# A minibinder against a predicted bacterial acetyltransferase

The target is a predicted acetyltransferase from bacteria.

Target sequence: MGLELRQLSKMDDMRFYQMMQEMGPGENGFHNSMYGLTPQQFRHALSGADKMSRGLFLQPQFVAQTTYWLMLDERPLGLGKLRHALNASLRERGGHIGYAIRPSERGRGYGRAILRLLVEEARYRGMEAVLLTCWEENEPSRRVIESNLGMLHEIKDGICKYWIQTNDIGQV

Starting binder: MKSYEELTKLAKDFLEKKREMRSGGYSDYSLEDKADLVAMFIAGIQDAYHETGEITKEEFRDLMAYYTELLNELIAKINAQ

Structure prediction before any mutation:
Amino acid sequence: MGLELRQLSKMDDMRFYQMMQEMGPGENGFHNSMYGLTPQQFRHALSGADKMSRGLFLQPQFVAQTTYWLMLDERPLGLGKLRHALNASLRERGGHIGYAIRPSERGRGYGRAILRLLVEEARYRGMEAVLLTCWEENEPSRRVIESNLGMLHEIKDGICKYWIQTNDIGQV
Amino acid sequence: MKSYEELTKLAKDFLEKKREMRSGGYSDYSLEDKADLVAMFIAGIQDAYHETGEITKEEFRDLMAYYTELLNELIAKINAQ
Repeated sequence: MGLELRQLSKMDDMRFYQMMQEMGPGENGFHNSMYGLTPQQFRHALSGADKMSRGLFLQPQFVAQTTYWLMLDERPLGLGKLRHALNASLRERGGHIGYAIRPSERGRGYGRAILRLLVEEARYRGMEAVLLTCWEENEPSRRVIESNLGMLHEIKDGICKYWIQTNDIGQV
Repeated sequence: MKSYEELTKLAKDFLEKKREMRSGGYSDYSLEDKADLVAMFIAGIQDAYHETGEITKEEFRDLMAYYTELLNELIAKINAQ
């Protein structure tokens, strides 16, 4: 199986632009900030995301985060974000990890796969646990989180908070 | 909850105060780096509205209008070089 995470690069080509336009504005709690951009705006969005992963130009209210493409060989299937820390807002909603699978590739288990890979990446970075949130009524997201050993911590204001212990994911 | 005036002031203060008060700040950035930074802010504003919900719909609309206009102005300057 050739599934892997590939870190976003400012040199990424139009394959990723095309995927981001296919994904639309976002759904199910994932927002696609690259939808509707021109190609030149997209290049600046890539460069900005690359800078953010390195902590460059961070403003006080932002946390450093890294964007990863889910790849099957050279074909992009989706993306994930790993936030390196939580601020107060992310602790209530958003968490450490967000992800989305390209609409044409859904229904093939890639959501479960990208979350597993992102948790493994968090472990590699020394993060002992990661927070995920989703709407209470989002059954598909809840199943993906739980299949990756997510433990429901609370439901508040219609939002589920799950913690995944990164050491546990390495044993499945 | 932030008022309309506070968010508008914050956007202007970020770009003007930081650029004008310090050598090596925003004002010294290349046009490319300025556009990258503005693109990062646009993404952050979108996260603040869509993912965390920490700003209102009206605040989101005003901030997006401001930063999108600024990004387009920077791109135009880059293209005119």

Every structure and binding verdict here comes from computation, not experiment.

## The middle of the binder's second helix

The first variant changed the binder's aspartate 36 to leucine and isoleucine 75 to aspartate. Asp36 had hydrogen-bonded to the target's His44, touched Ser47 and formed a salt bridge with Lys51, while Ile75, in helix 3, lay against the target's Gln40, Gln41 and His44. The pair was predicted to impair binding severely. No reliable pose emerged, and either lost polar bonds or a charge replacing a greasy contact could have been responsible.

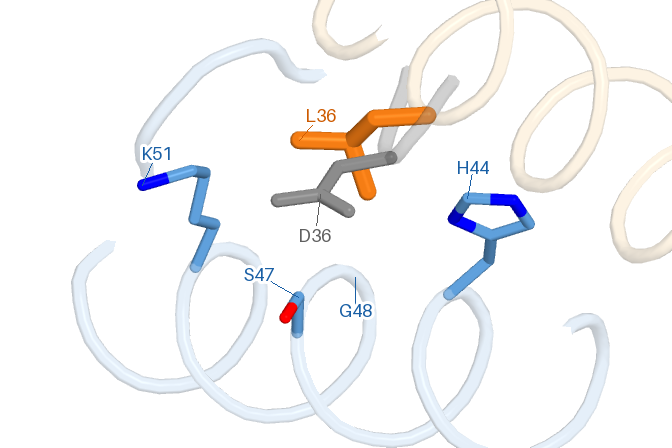
Aspartate 36 to leucine near the target's His44, Ser47 and Lys51, with the old side chain gray, the new one orange and target residues blue. In every panel, a dashed line is a polar contact in that particular model; some don't hold up in repeat predictions, and the text doesn't count them.

Next came alanine 43 to arginine and histidine 50 to tryptophan. Ala43 had grazed the target's Ser33, and His50 rested on its His31. The ranking was essentially unchanged, so the starting design remained the current lead. Trp50 added a hydrogen bond to His31. Arg43 bonded to the target's Gln65 and Thr67 but approached its positive Lys81, which may have offset the gains.

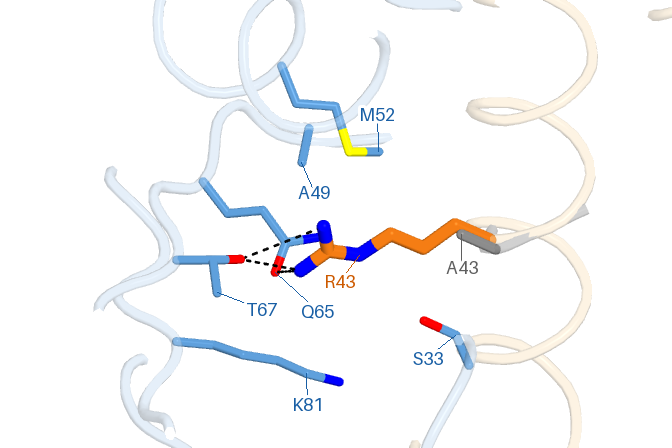
Alanine 43 to arginine among the target's Ser33, Met52, Gln65, Thr67 and Lys81.

Aspartate 36 to methionine was paired with glutamate 54 to proline, in a loop where Glu54 hydrogen-bonded to the target's Ser89. This variant ranked far lower. It had no dependable pose, perhaps because methionine cannot form the salt bridge, though proline could also have distorted the loop.

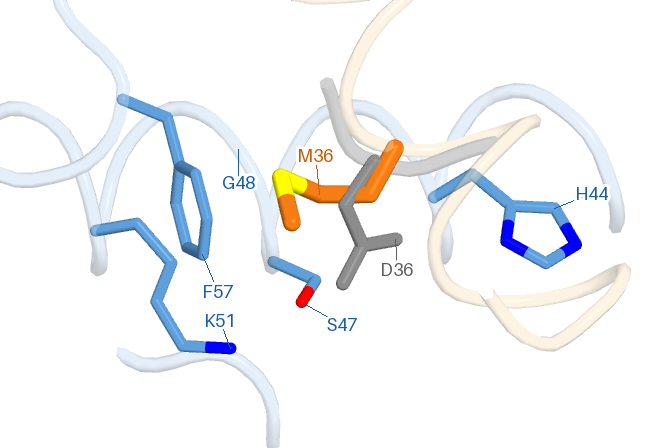
Aspartate 36 to methionine beside the target's His44, Ser47 and Lys51.

## The binder's amino-terminal end

Serine 3 to asparagine, in the opening loop, came with lysine 17 to arginine, in helix 1. Neither original residue had a steady target contact. The predicted effect was positive, and this variant became the current lead. Arg17 only brushed the target's Gln59 and Gln61, and Asn3 stayed clear. The binder's Leu10 now reached Gln61 and its Met40 reached the target's Phe62, while Phe14 left Gln59. A small reseating may have helped, but neither swap could be credited alone.

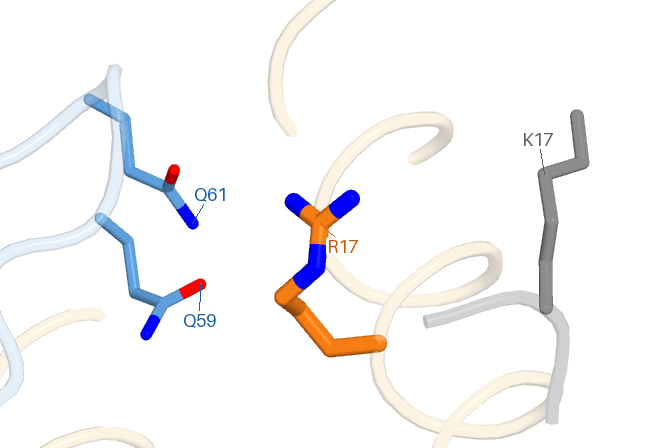
Lysine 17 to arginine near the target's Gln59 and Gln61, with the old binder laid onto the new pose.

## Along the second helix

The next variant combined aspartate 36 to glutamine with glutamate 51 to tyrosine. Asp36 faced the target's His44 and Lys51, and Glu51 formed salt bridges with its Lys81 and Arg83. The predicted effect was strongly negative. No trustworthy pose was found, plausibly because two acids facing positive partners were removed at once.

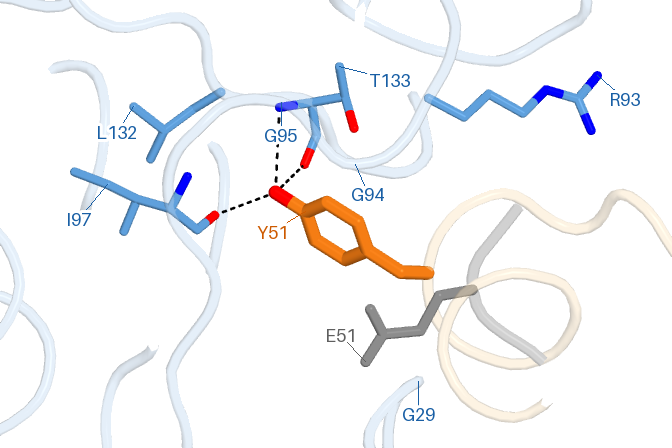
Glutamate 51 to tyrosine near the target's Gly29, Arg93, Gly94 and Ile97.

Lysine 18 to tyrosine accompanied alanine 39 to leucine. Lys18 had no lasting target contact, and Ala39 touched only the target's His44. Together they were predicted to improve binding, and both entered the current lead. Leu39 spread across the target's Leu37, Gln41, His44 and Ala45, while Tyr18 made no steady contact. Filling spare room with a larger hydrophobic side chain was the likely gain, although the swaps were never separated.

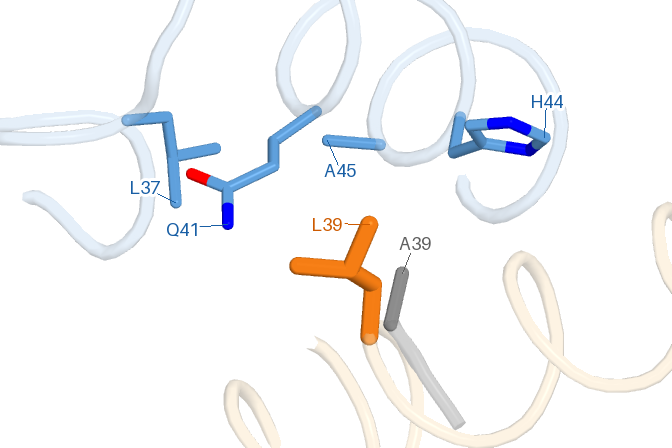
Alanine 39 to leucine against the target's Leu37, Gln41, His44 and Ala45.

Then came aspartate 13 to serine and leucine 37 to methionine. The binder's Asp13 had leaned on the target's Gln61, and the binder's Leu37 on Phe57 and Gln59. The predicted effect was neutral, and neither swap was kept. Ser13 only skimmed the target, but Met37 still met Phe57, probably preserving the useful hydrophobic contact.

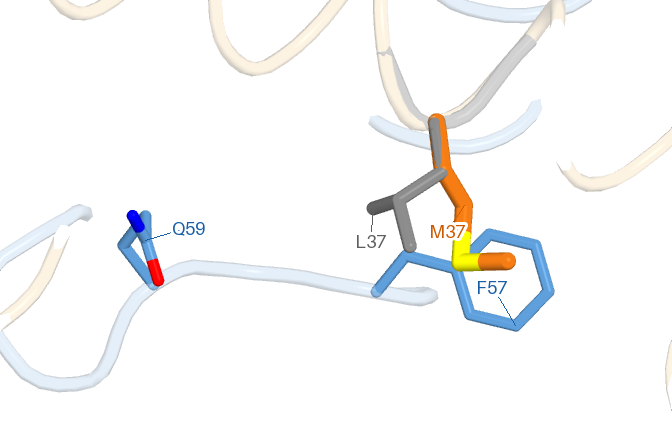
Leucine 37 to methionine beside the target's Phe57 and Gln59.

Histidine 50 to tyrosine and glutamate 51 to arginine altered the residue resting on the target's His31 and the acid paired with its Lys81 and Arg83. The variant ranked about level with the current lead, which stayed. Tyr50 still touched His31. Arg51 gave up the salt bridges but hydrogen-bonded to the target's Ser89 and Arg93 backbone, which may have compensated.

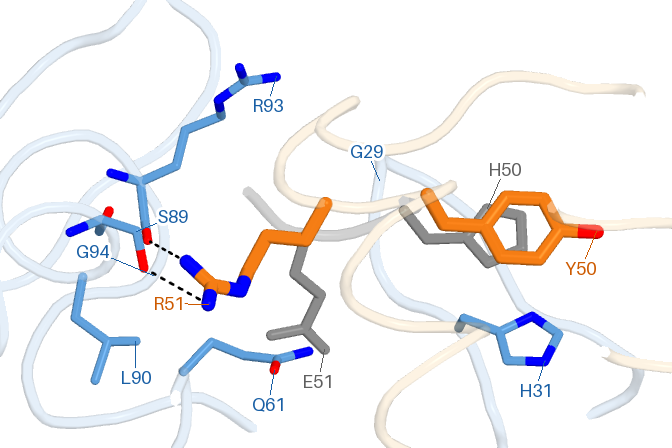
Glutamate 51 to arginine and histidine 50 to tyrosine near the target's His31, Ser89, Leu90 and Arg93.

Glutamate 32 to histidine was tried with leucine 37 to phenylalanine. Glu32 had lain against the target's His44, and the binder's Leu37 against Phe57 and Gln59. These swaps were predicted to impair binding greatly. The binder docked differently, with Phe37 on the target's Gln41 and His44, and His32 just reaching Lys51. A rigid ring may not have fitted where methionine had, or the acid may have mattered.

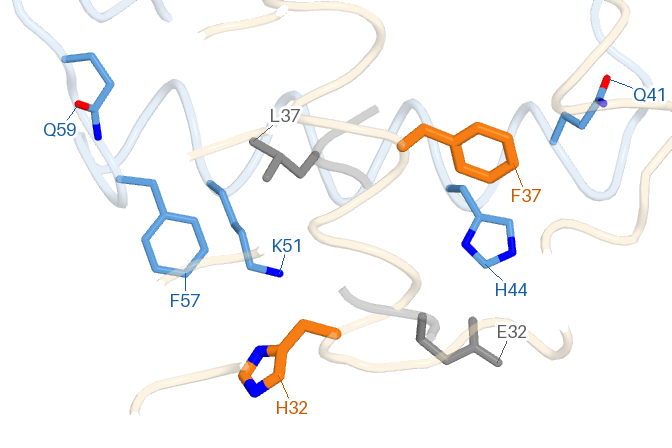
Leucine 37 to phenylalanine and glutamate 32 to histidine with the target's Gln41, His44, Lys51, Phe57 and Gln59.

Glutamate 32 to leucine, at that same His44 contact, came with glutamine 46 to phenylalanine. Gln46 had hydrogen-bonded to the target's His31 and touched Ser33. The design ranked much lower. In its altered pose, Phe46 had no steady partner and Leu32 grazed the target's Asn87 and Ser89. Either polar residue may have helped hold the original orientation.

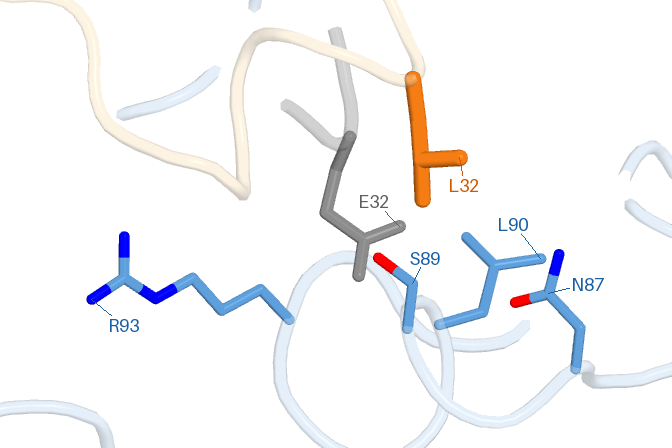
Glutamate 32 to leucine near the target's Asn87 and Ser89, with the old binder laid onto the new pose.

## The first helix and contacts elsewhere

Leucine 10 to proline and glutamate 54 to lysine changed residues touching the target's Gln61 and Ser89, respectively. Predicted binding hardly moved, and the current lead stood. Pro10 lost contact, and Lys54 touched Ser89 without the hydrogen bond, suggesting that both original interactions were dispensable.

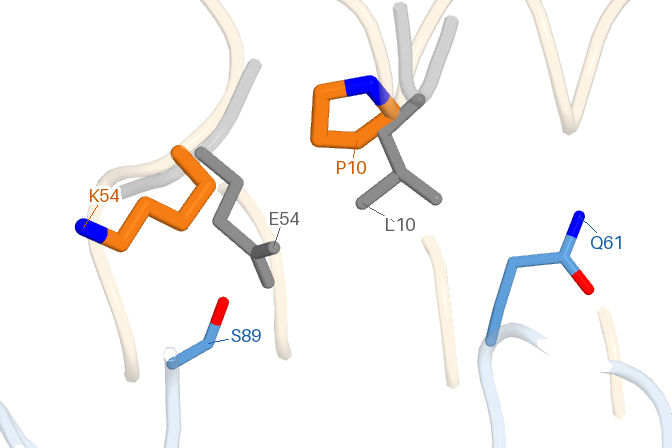
Glutamate 54 to lysine and leucine 10 to proline with the target's Ser89 and Gln61.

Leucine 10 to glutamine, again facing Gln61, was joined by aspartate 36 to asparagine. Asp36 was then bonding to the target's His44, Ser47 and Lys51. The predicted effect was sharply negative. No credible pose remained. Since position 10 had tolerated proline, suspicion fell on Asn36, which kept aspartate's shape but lacked its charge.

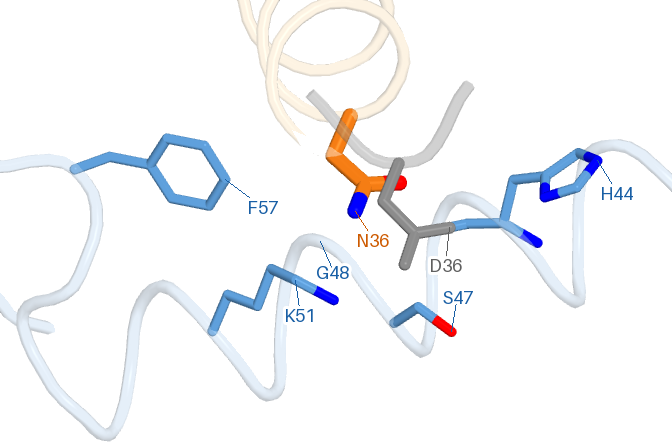
Aspartate 36 to asparagine beside the target's His44, Ser47 and Lys51.

Leucine 10 to proline returned alongside alanine 35 to serine, replacing side chains on the target's Gln61 and His44. The ranking held steady, and neither was adopted. Pro10 again lost contact, while Ser35 stayed against His44, presumably small enough to fit.

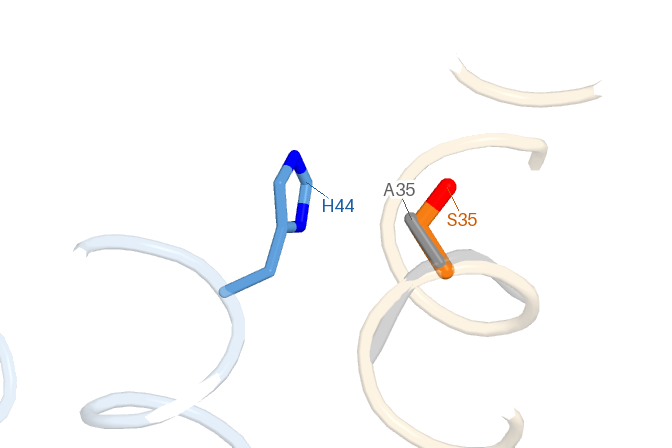
Alanine 35 to serine against the target's His44.

## Helix packing and the target's His31 loop

Histidine 50 to tyrosine was next paired with isoleucine 75 to leucine, at contacts with the target's His31 and Gln40. No clear change in binding was predicted, leaving the current lead in place. Both contacts survived, as might be expected when ring replaces ring and one aliphatic side chain replaces another.

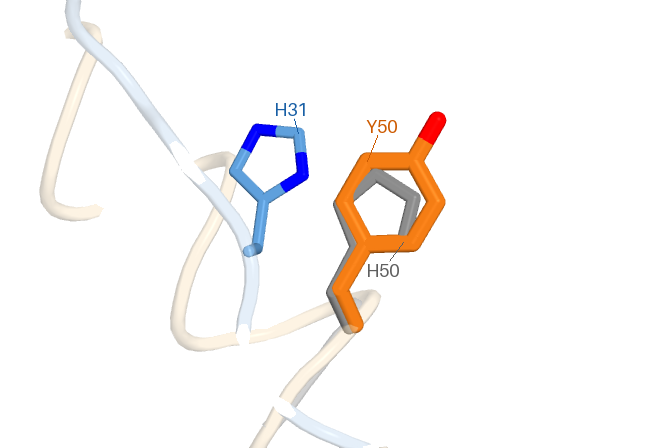
Histidine 50 to tyrosine beside the target's His31.

Phenylalanine 14 to arginine came with methionine 40 to tyrosine. Phe14 had touched the target's Gln61, and Met40 nestled among its Gly48, Met52, Phe57 and Phe62. This variant ranked far below the current lead. Arg14 had no steady contact, and Tyr40 retained only Met52 and Phe62. Tyrosine may have been too stiff for that hollow, though the new charge at 14 could have contributed.

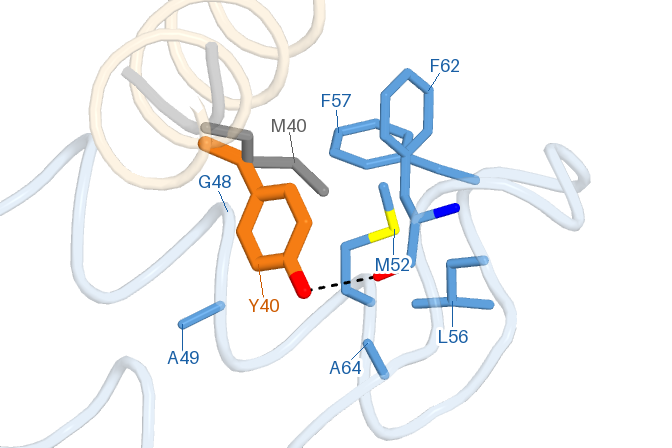
Methionine 40 to tyrosine among the target's Gly48, Met52, Phe57 and Phe62.

Phenylalanine 14 to leucine and glutamate 51 to aspartate revisited the contact with the target's Gln61 and the salt bridges to Lys81 and Arg83. The predicted effect was negligible, and the current lead was retained. Leu14 settled on the target's Phe62. Asp51 lost Lys81 but kept Arg83 and bonded to His31, apparently an even trade.

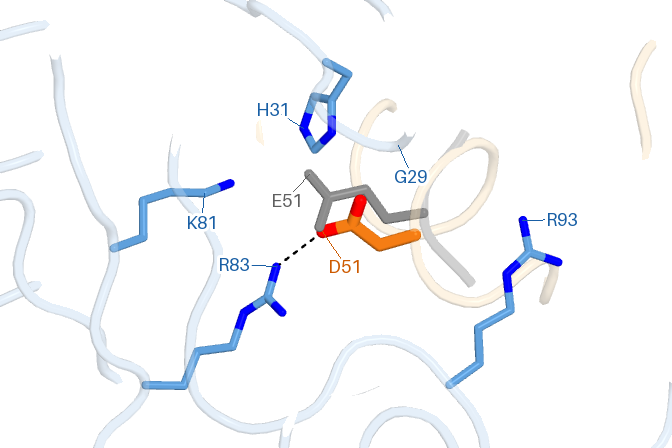
Glutamate 51 to aspartate near the target's His31, Lys81, Arg83 and Arg93.

Tyrosine 29 to alanine was combined with glutamine 46 to leucine. Tyr29, in a loop, had rested on the target's Phe57, and Gln46 bonded to its His31. The pair was predicted to impair binding heavily. The pose became uncertain, possibly through loss of the aromatic contact, the hydrogen bond or both.

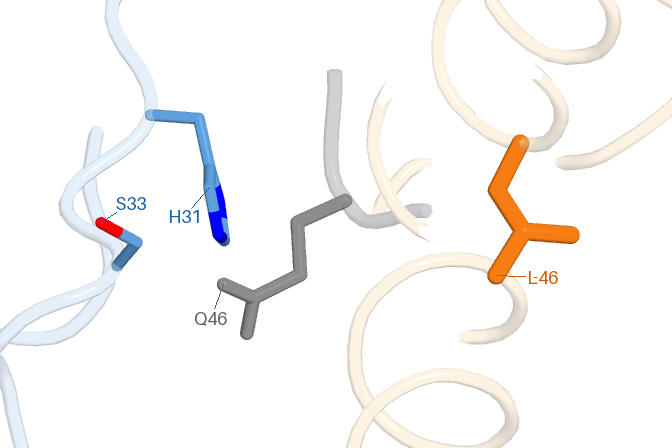
Glutamine 46 to leucine near the target's His31 and Ser33, with the variant laid onto the earlier pose.

## What this surface asks of a binder

The best design carried serine 3 to asparagine, lysine 17 to arginine, lysine 18 to tyrosine and alanine 39 to leucine. It ranked higher than the start, with a confidently predicted interface.

Final binder: MKNYEELTKLAKDFLERYREMRSGGYSDYSLEDKADLVLMFIAGIQDAYHETGEITKEEFRDLMAYYTELLNELIAKINAQ

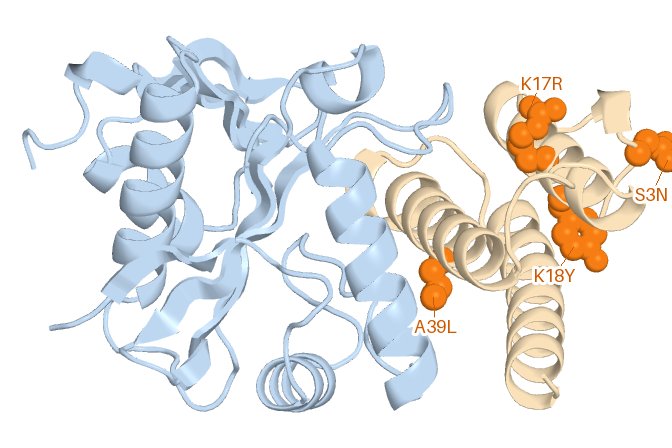
The final complex, with the target pale blue, the binder pale orange and side chains that differ from the start as orange spheres.

The predictions favored an interface carried by the binder's second helix. Its clearest preference was Asp36, facing the target's His44, Ser47 and Lys51. Every variant replacing that acid lost a reliable pose, although each carried a second swap. Around it, the models favored non-aromatic hydrophobic side chains: leucine at 39 against the target's His44 and Ala45, methionine at 40 by Met52 and Phe57, and leucine or methionine at 37 on Phe57.

Gln46, bonded to the target's His31, looked worth keeping, as did Glu32 and Tyr29, again on evidence from paired swaps. Position 50 accepted several aromatic rings, 51 accepted either acid or arginine, and 10 and 54 had some latitude. The predictions argued against neutralizing Asp36, making positions 32 or 46 hydrophobic, and placing rigid rings at 37 or 40.